Let's begin with an isoleucine. It sits at the end of a short helix in our target, a bacterial Trm112 family protein, and it is where the heavy chain (HC) and light chain (LC) of our antibody Fv converge.

Here is the target: MPTVAPDLVEILICPETKQPVRLMNAAELSRLNERIRGGALRNRGGGEVKQELAEALVREDGRVAYPVDDGIPVMLVEESIELG

And here is the starting antibody: VH: EVQLVQSGAEVKKPGASVKVSCKASGYSINDYPTHWVRQAPGQGLEWIGGINAKFDLQKYRQKFQGRVTMTADTSTSTVYMELSSLRSEDTAVYYCARAYLDPDNVLQFASLDVWGQGTLVTVSS VL: DVQVTQSPSSLSASVGDRVTITCRSSQSFSSSLPKLLLSWYLHKPGKAPQLLIYEASNRASGVPDRFSGSGSGTDFTLTISSLQPEDFATYYCMQNLRGRFTFGQGTKVEIK

In silico complex, binder last:
């Protein structure tokens, strides 16, 4: 199963705020996946988030997550998830 | 066309504060972060911090954390840097500069492509 | 956190000389991506700094082709192929990482 390259994560930025991102740790990812399993979670584009994530990136301020799909960061505002 | 114009020289006593302005023309300060760099006499360039005006996000060099505040007024196209608790070691020329970043880029590569003319701040008894 | 070290801190040269300045970053990457984070600046007393090279090797608008940059990983160079009277100045490299900027200590190029 491909995973995101660590060197890439170090230089990725949020397309909205230009803040850096980092890989979600296991505890953060588990909490996000609990919300996904609970249903009715929508990304910022209004799409329903139905599948649990194997990896995600969290913005430096902790407010937004970007999914990683098969080792590829999805750096689109409309695909991002508000973390509260 | 693109330019940054800074406020004039300041003379301050130790313990005071200074607020330097940086007015941008030819572009929106919401589209490019503004950074501040200083050079003390006989010293090299030293980064102080930067501000993303659109989202009101600041990042400061550790040694200035707690003494520096950067703000923006988009209606006047002006960024401000305020440095408090001034010491003689803060005597320097202070520059603002625009950080260029391709709007579509999600990789971090910025350079300081446009600079203000500099503001001399002198801290003396 | 990132440290950027320039060499030499000063040099003396004549008009027409080839000048090389090096810059080393303490941050190491396994790819060519770090060159995207490095830029070079020229600074003369009484004037604002001027961007010369961005992304390690690209000349900024209006910069003469006698200026070139190269390098990758942790080691970068600025070369002036034939020094002109207006090139006597202090040169700085700068690395940008995670929204934080770090300048090298500078290299003063003086007339011999």
């Amino acid at each position: 199963m491909p995973t995101v390259a660590p060197d890439l994560v170090e230089i990725l930025i949020c397309p909205e705020t230009k803040q850096p991102v980092r890989l979600m740790n296991a505890a953060e990812l588990s909490r996000l996946n609990e919300r996904i399993r609970g249903g009715a979670l929508r990304n910022r584009g209004g799409g329903e988030v139905k599948q649990e994530l194997a990896e995600a990136l969290v913005r430096e301020d902790g407010r937004v997550a970007y999914p990683v799909d098969d080792g590829i960061p999805v750096m689109l505002v409309e695909e991002s998830i508000e973390l509260g | 066309e693109v330019q940054l114009v800074q406020s004039g020289a300041e003379v301050k006593k130790p313990g005071a504060s200074v607020k330097v302005s940086c007015k941008a023309s030819g572009y929106s300060i919401n589209d490019y972060p503004t950074h501040w760099v200083r050079q003390a006499p006989g010293q090299g360039l030293e980064w102080i911090g930067g501000i993303n005006a659109k989202f009101d996000l600041q990042k400061y060099r550790q040694k200035f954390q707690g003494r520096v505040t950067m703000t923006a007024d988009t209606s006047t196209s002006t960024v401000y840097m305020e440095l408090s608790s001034l010491r003689s070691e803060d005597t320097a020329v202070y520059y603002c500069a625009r950080a260029y970043l391709d709007p579509d880029n999600v990789l971090q590569f910025a350079s300081l492509d446009v600079w203000g003319q500099g503001t001399l701040v002198t801290v003396s008894s | 956190d990132v440290q950027v070290t320039q060499s030499p801190s000063s040099l003396s040269a004549s008009v027409g000389d080839r000048v090389t300045i090096t810059c080393r970053s303490s941050q190491s990457f396994s790819s060519s991506l770090p060159k995207l984070l490095l830029s070079w600046y020229l600074h003369k007393p009484g004037k604002a700094p001027q961007l010369l090279i961005y992304e390690a090797s690209n000349r900024a608008s209006g910069v003469p082709d006698r200026f070139s940059g190269s390098g990758s990983g942790t080691d970068f160079t600025l070369t002036i192929s034939s020094l002109q009277p207006e090139d006597f100045a202090t040169y700085y490299c700068m690395q940008n990482l995670r929204g934080r900027f770090t300048f090298g200590q500078g290299t003063k190029v003086e007339i011999k």

Numbering runs sequentially along each chain, which makes that isoleucine target I11. At the outset, CDR-L1 lies along its helix, CDR-H3 follows the backbone into the next loop, and CDR-H2 and CDR-L3 meet that loop farther along.

We compare each mutant with the template, meaning the best design so far. Every structure and every change in binding here is a computer prediction, and none is measured.

## Mutant 1: HC N105E

We start in CDR-H3 with HC N105E, which underperforms in silico. The asparagine only grazes target I13 and K18. You might expect a glutamate to welcome a nearby lysine, but the mutant cannot be placed reliably on the target, so the cause stays open. We keep the asparagine.

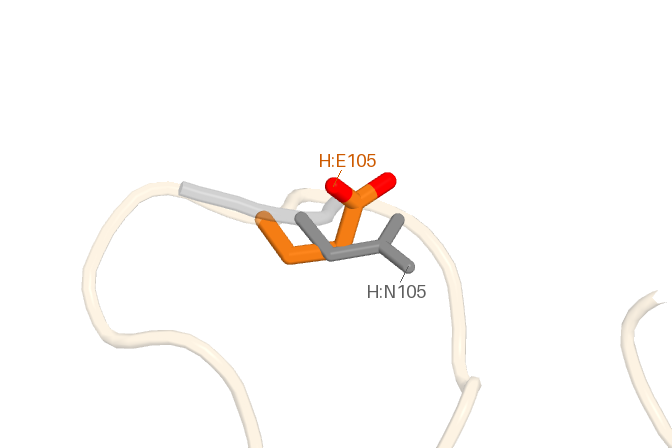
HC N105E, old side chain gray and new one orange; target residues, blue in these close-ups, are too distant to appear here. Each close-up shows one of several predicted models, with close polar atoms joined by dashes; the discussion ignores those that don't recur across predictions.

## Mutant 2: HC F55Y

Over in CDR-H2, HC F55Y is predicted to be harmless. Either ring rests against target E16 and T17, and the tyrosine adds a hydrogen bond to the E16 backbone. That bond may simply replace one made with water. The template stays as it is.

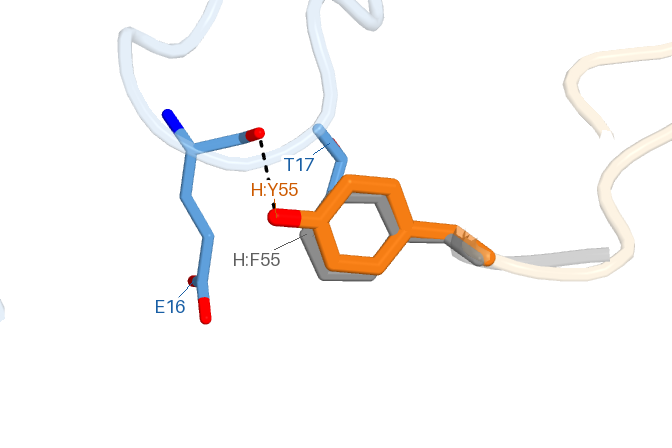
HC F55Y beside target E16 and T17.

## Mutant 3: HC P103E

HC P103E, in CDR-H3, performs on a par with the template in silico and is not kept. This position hydrogen-bonds to target K18 through its backbone, which glutamate can do as well as proline. Elsewhere, LC R98 loses its bond to the target E10 backbone at no evident net cost.

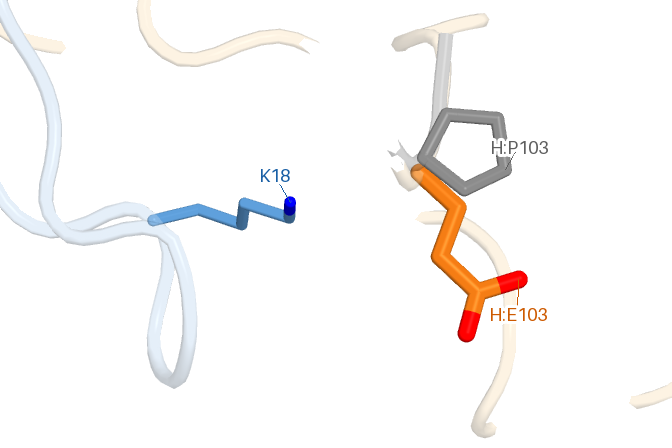
HC P103E with target K18.

## Mutant 4: HC N105S

HC N105S is predicted to stabilize the complex. Serine brushes target I13 and K18 as lightly as asparagine does, and LC R98 again lets go of the target E10 backbone, so the contacts don't explain the gain. Given the glutamate result, this part of CDR-H3 may prefer a small, uncharged side chain. This mutant becomes the template.

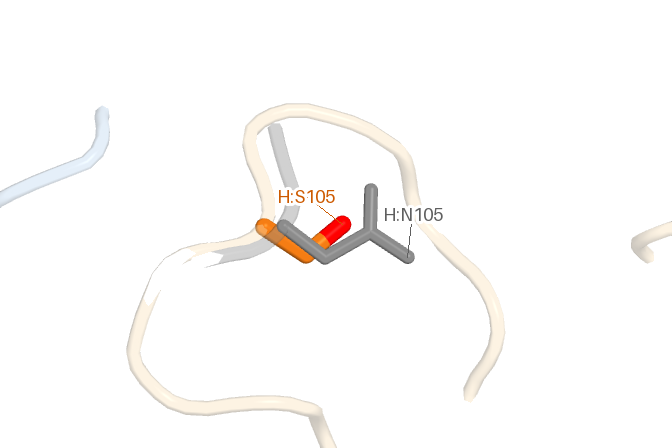
HC N105S, with no target residue near enough to draw.

## Mutant 5: HC K59I

Next comes HC K59I in CDR-H2, predicted to destabilize the complex severely. The lysine forms a salt bridge with target E60, something a branched hydrocarbon cannot do. Losing that charge pair is a plausible cause, although the mutant yields no trustworthy structure to check. Lysine stays.

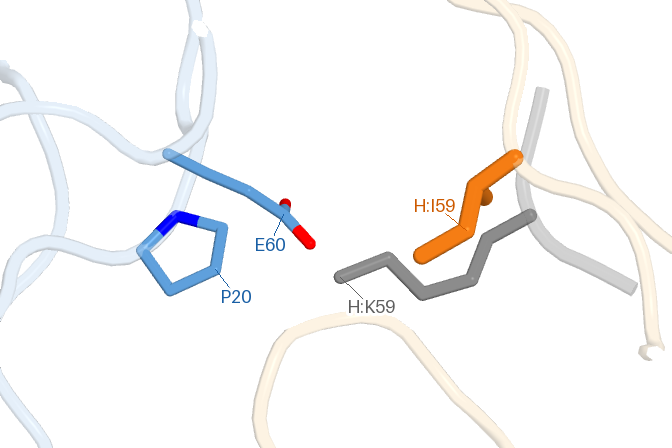
HC K59I near target P20 and E60.

## Mutant 6: HC L101D

HC L101D, in CDR-H3, is predicted to be harmful. Leucine lies against target K18, whereas aspartate finds no lasting partner, and HC Q108 also slips off target I13. Notice that putting an acid near a lysine does not guarantee a salt bridge. We leave this edit behind.

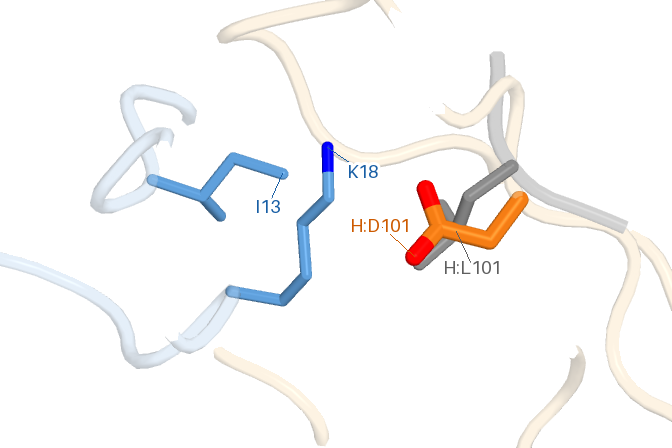
HC L101D with target I13 and K18.

## Mutant 7: HC F109R/LC L37V

The pair HC F109R/LC L37V outperforms the template in silico. In CDR-H3, neither phenylalanine nor arginine touches the target consistently. In CDR-L1, the shorter valine gives up most of leucine's contact with target I11, while LC S31 gains a hydrogen bond to target D7. Perhaps the loops settle differently against the helix, but we cannot credit either edit alone. Both go into the template.

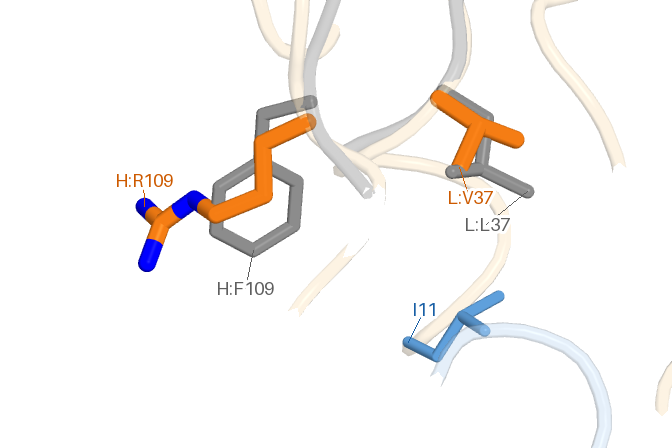
HC F109R/LC L37V with target I11.

## Mutant 8: LC S30T

LC S30T leaves the predicted stability about where it is. Serine at this CDR-L1 position hydrogen-bonds to target D7 through both backbone and side chain. Threonine carries a hydroxyl too and preserves the arrangement. With nothing gained, we stay with serine.

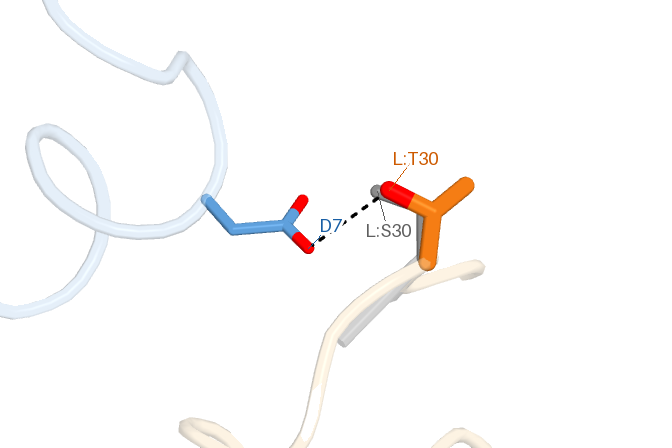
LC S30T beside target D7.

## Mutant 9: HC L107M/LC S31R

Together, HC L107M/LC S31R are predicted to destabilize the complex. Methionine maintains leucine's contact with target I11, but arginine loses the serine's hydrogen bonds to target D7. Its neighbors loosen too: LC F29 leaves target D7, and LC L33 leaves target L8. That points toward disruption of CDR-L1, though the edits are not tested separately. Neither is kept.

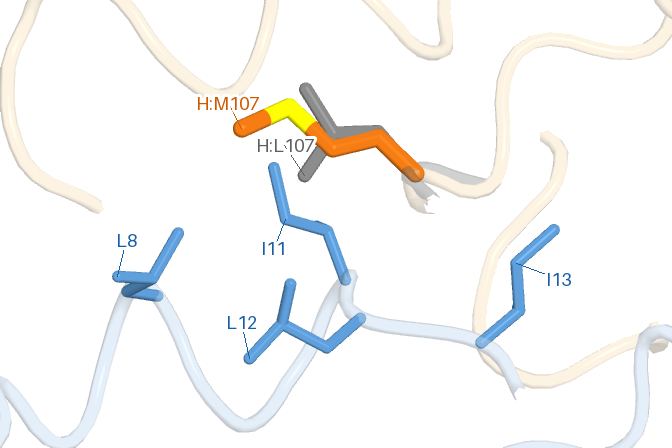
HC L107M among target L8, I11, L12 and I13.

## Mutant 10: HC F55K/LC R98L

HC F55K/LC R98L underperforms badly in silico. In the template, the phenylalanine covers target E16 and T17, while the CDR-L3 arginine leans on target P20 and hydrogen-bonds to the V21 backbone. The edits remove an aromatic face and a hydrogen-bond donor at once. With no dependable model of this complex, we cannot divide the blame, and we drop both.

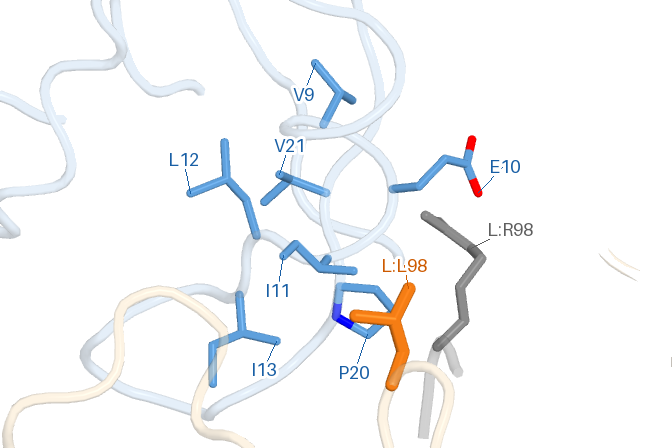
LC R98L laid onto the template's pose, with target residues including E10, P20 and V21.

## Mutant 11: HC D102E

Back in CDR-H3, HC D102E is predicted to be harmless. Either acid makes only glancing contact with target K18, so the extra length finds no new partner. The backbone bond from HC P103 to that lysine disappears without an apparent penalty. The template is unchanged.

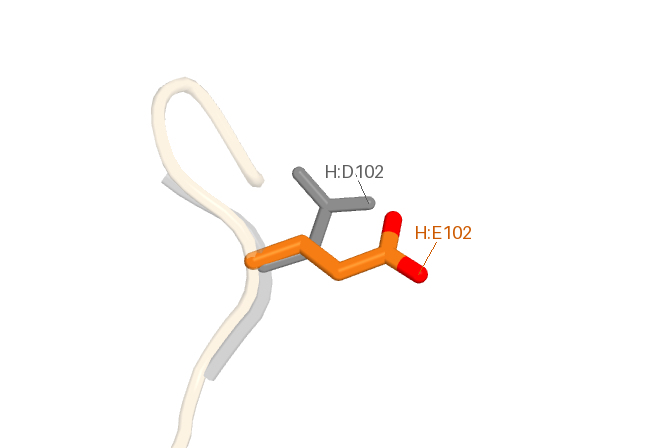
HC D102E, with no target residue within drawing range.

## Mutant 12: HC K59R/L107F

HC K59R/L107F is predicted to be harmful. Arginine keeps the salt bridge to target E60 and reaches P20, while phenylalanine extends from target I11 to L8 and L12. LC R98 even gains a salt bridge with target E10. However, hydrogen bonds vanish between HC N52 and the target T17 backbone, and between LC S31 and target D7. The added bulk may shift the fit, so more contact need not help. We keep neither edit.

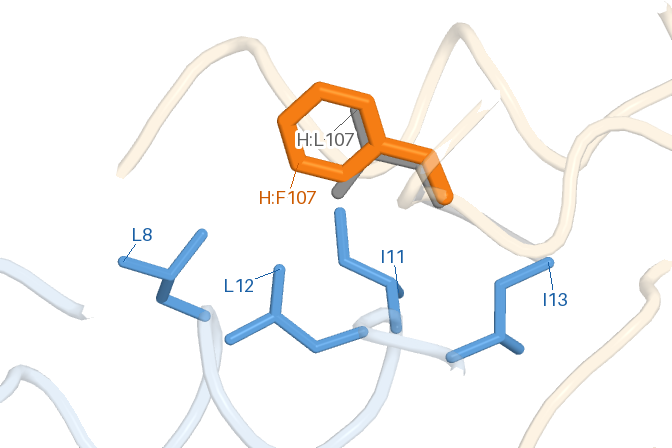
HC L107F amid target L8, I11, L12 and I13.

## Mutant 13: LC S30R

LC S30R roughly matches the template in silico and is not carried forward. Arginine gives up the side-chain hydrogen bond to target D7 but retains the backbone one. Taken with threonine, this suggests that the main chain matters more here than the hydroxyl.

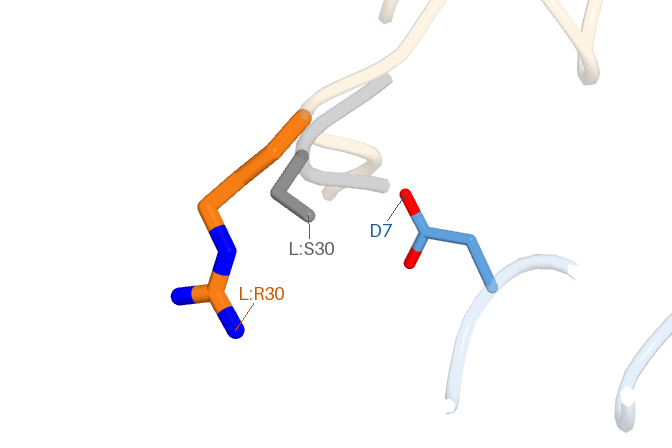
LC S30R next to target D7.

## Mutant 14: HC L101D/A110S

The CDR-H3 combination HC L101D/A110S is predicted to be harmless. Aspartate again forfeits leucine's contact with target K18, and HC position 110 has no persistent target contact either way. Why does the earlier penalty disappear? The serine might compensate, or the template's newer edits might, and the contacts don't tell us. The template stands.

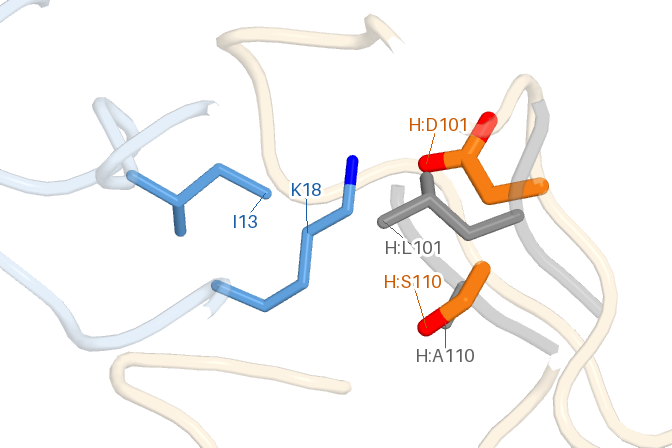
HC L101D/A110S with target I13 and K18.

## Mutant 15: LC S30P/L33I

In CDR-L1, LC S30P/L33I underperforms in silico. Proline, with neither a backbone NH nor a hydroxyl, touches target D7 without serine's hydrogen bonds. Where leucine spans target D7, L8 and I11, isoleucine merely skims D7. LC F29 and LC S31 also lose their interactions with that aspartate. Either edit could be unseating the loop, and both are set aside.

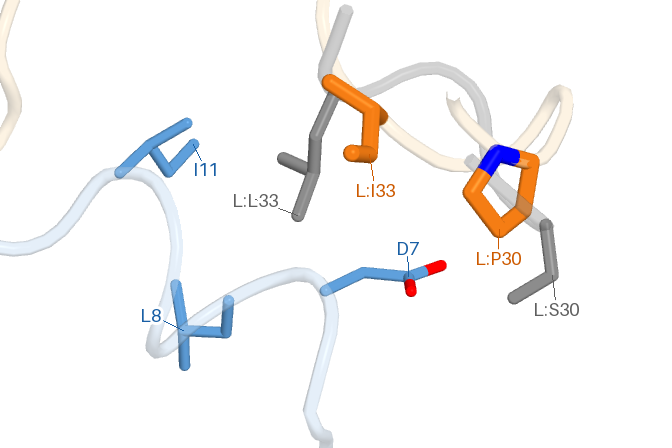
LC S30P/L33I with target D7, L8 and I11.

## Mutant 16: HC K59L

HC K59L is predicted to destabilize the complex. Leucine sits against target P20 and E60 but cannot form the salt bridge. Other contacts rearrange: LC R98 moves from target P20 and V21 to E10, HC L57 reaches target T17, and LC S30 loses its side-chain bond to target D7. As with isoleucine, hydrophobic bulk seems a poor substitute for charge, so lysine remains.

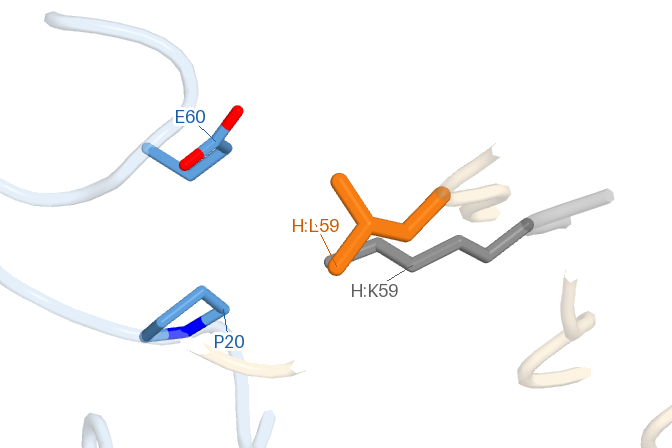
HC K59L beside target P20 and E60.

## Mutant 17: HC Q108D

HC Q108D, in CDR-H3, is predicted to be helpful. Aspartate preserves the main-chain hydrogen bond with target I11 and the contact with I13. Glutamine's packing against I11 goes, as does that of HC L101 against target K18. The contacts alone don't account for the gain, though a negative charge might suit nearby target K18 or HC R109. The edit joins the template.

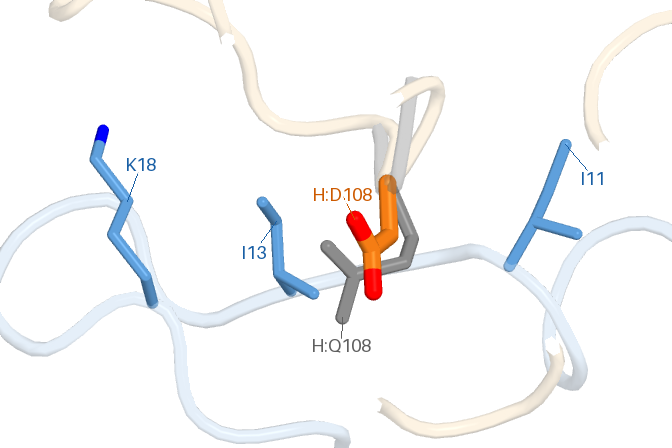
HC Q108D with target I11, I13 and K18.

## Mutant 18: HC F55L/LC R98Y

HC F55L/LC R98Y is predicted to be very harmful. It replaces the ring over target E16 and T17, along with the arginine that engages target P20 and V21, and no credible bound arrangement emerges. At least one of the original side chains probably matters a great deal, but we cannot say which. Both stay in the template.

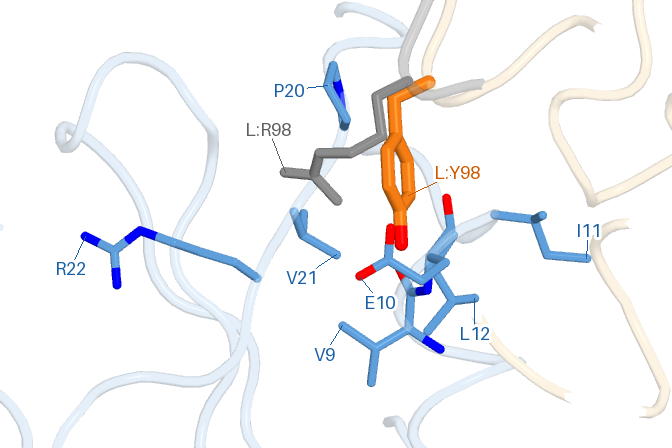
LC R98Y laid onto the template's pose, with target residues including E10, P20, V21 and R22.

## What this target wants

The best design overall carries HC N105S/Q108D/F109R and LC L37V. It outperforms the start by a wide margin in silico, and its interface is predicted with confidence.

Here is its sequence: VH: EVQLVQSGAEVKKPGASVKVSCKASGYSINDYPTHWVRQAPGQGLEWIGGINAKFDLQKYRQKFQGRVTMTADTSTSTVYMELSSLRSEDTAVYYCARAYLDPDSVLDRASLDVWGQGTLVTVSS VL: DVQVTQSPSSLSASVGDRVTITCRSSQSFSSSLPKLVLSWYLHKPGKAPQLLIYEASNRASGVPDRFSGSGSGTDFTLTISSLQPEDFATYYCMQNLRGRFTFGQGTKVEIK

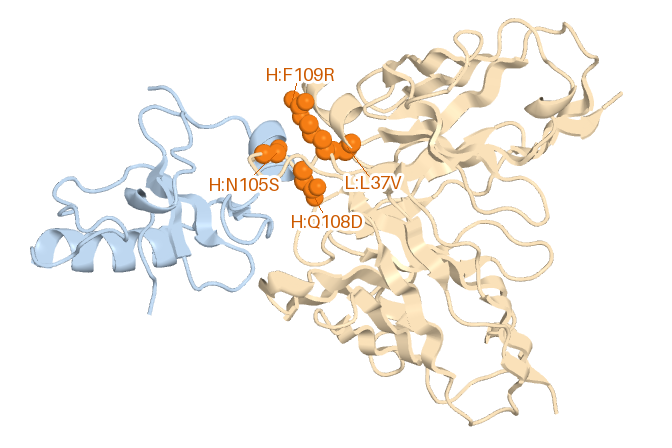
The whole final complex, target pale blue and binder pale orange, with side chains that differ from the start as orange spheres.

So what do the predictions favor? At the center, they favor main-chain pairing, HC V106 with target I13 and HC D108 with target I11. Aliphatic side chains surround it: HC V106 meets target P15 and M75, and HC L107 and LC L33 meet I11. In CDR-H3, a small serine is preferred at HC 105 and aspartate at HC 108, while HC R109 and LC V37 are supported only as a pair.

Around target D7, they favor hydrogen-bond donors at LC 30 and 31, with serine, threonine or arginine all acceptable at LC 30. Opposite target E60, they favor a positive charge at HC 59, with lysine the best supported. They also favor keeping an aromatic ring at HC 55, over target E16 and T17, together with arginine at LC 98, by target P20 and V21.

The predictions argue against a hydrophobic residue at HC 59, glutamate at HC 105, and combinations that pull CDR-L1 off target D7, and they suggest caution with aspartate at HC 101. Be wary, too, of adding bulk just to gain contacts, since here the modelled gains come with little new contact at the edited positions.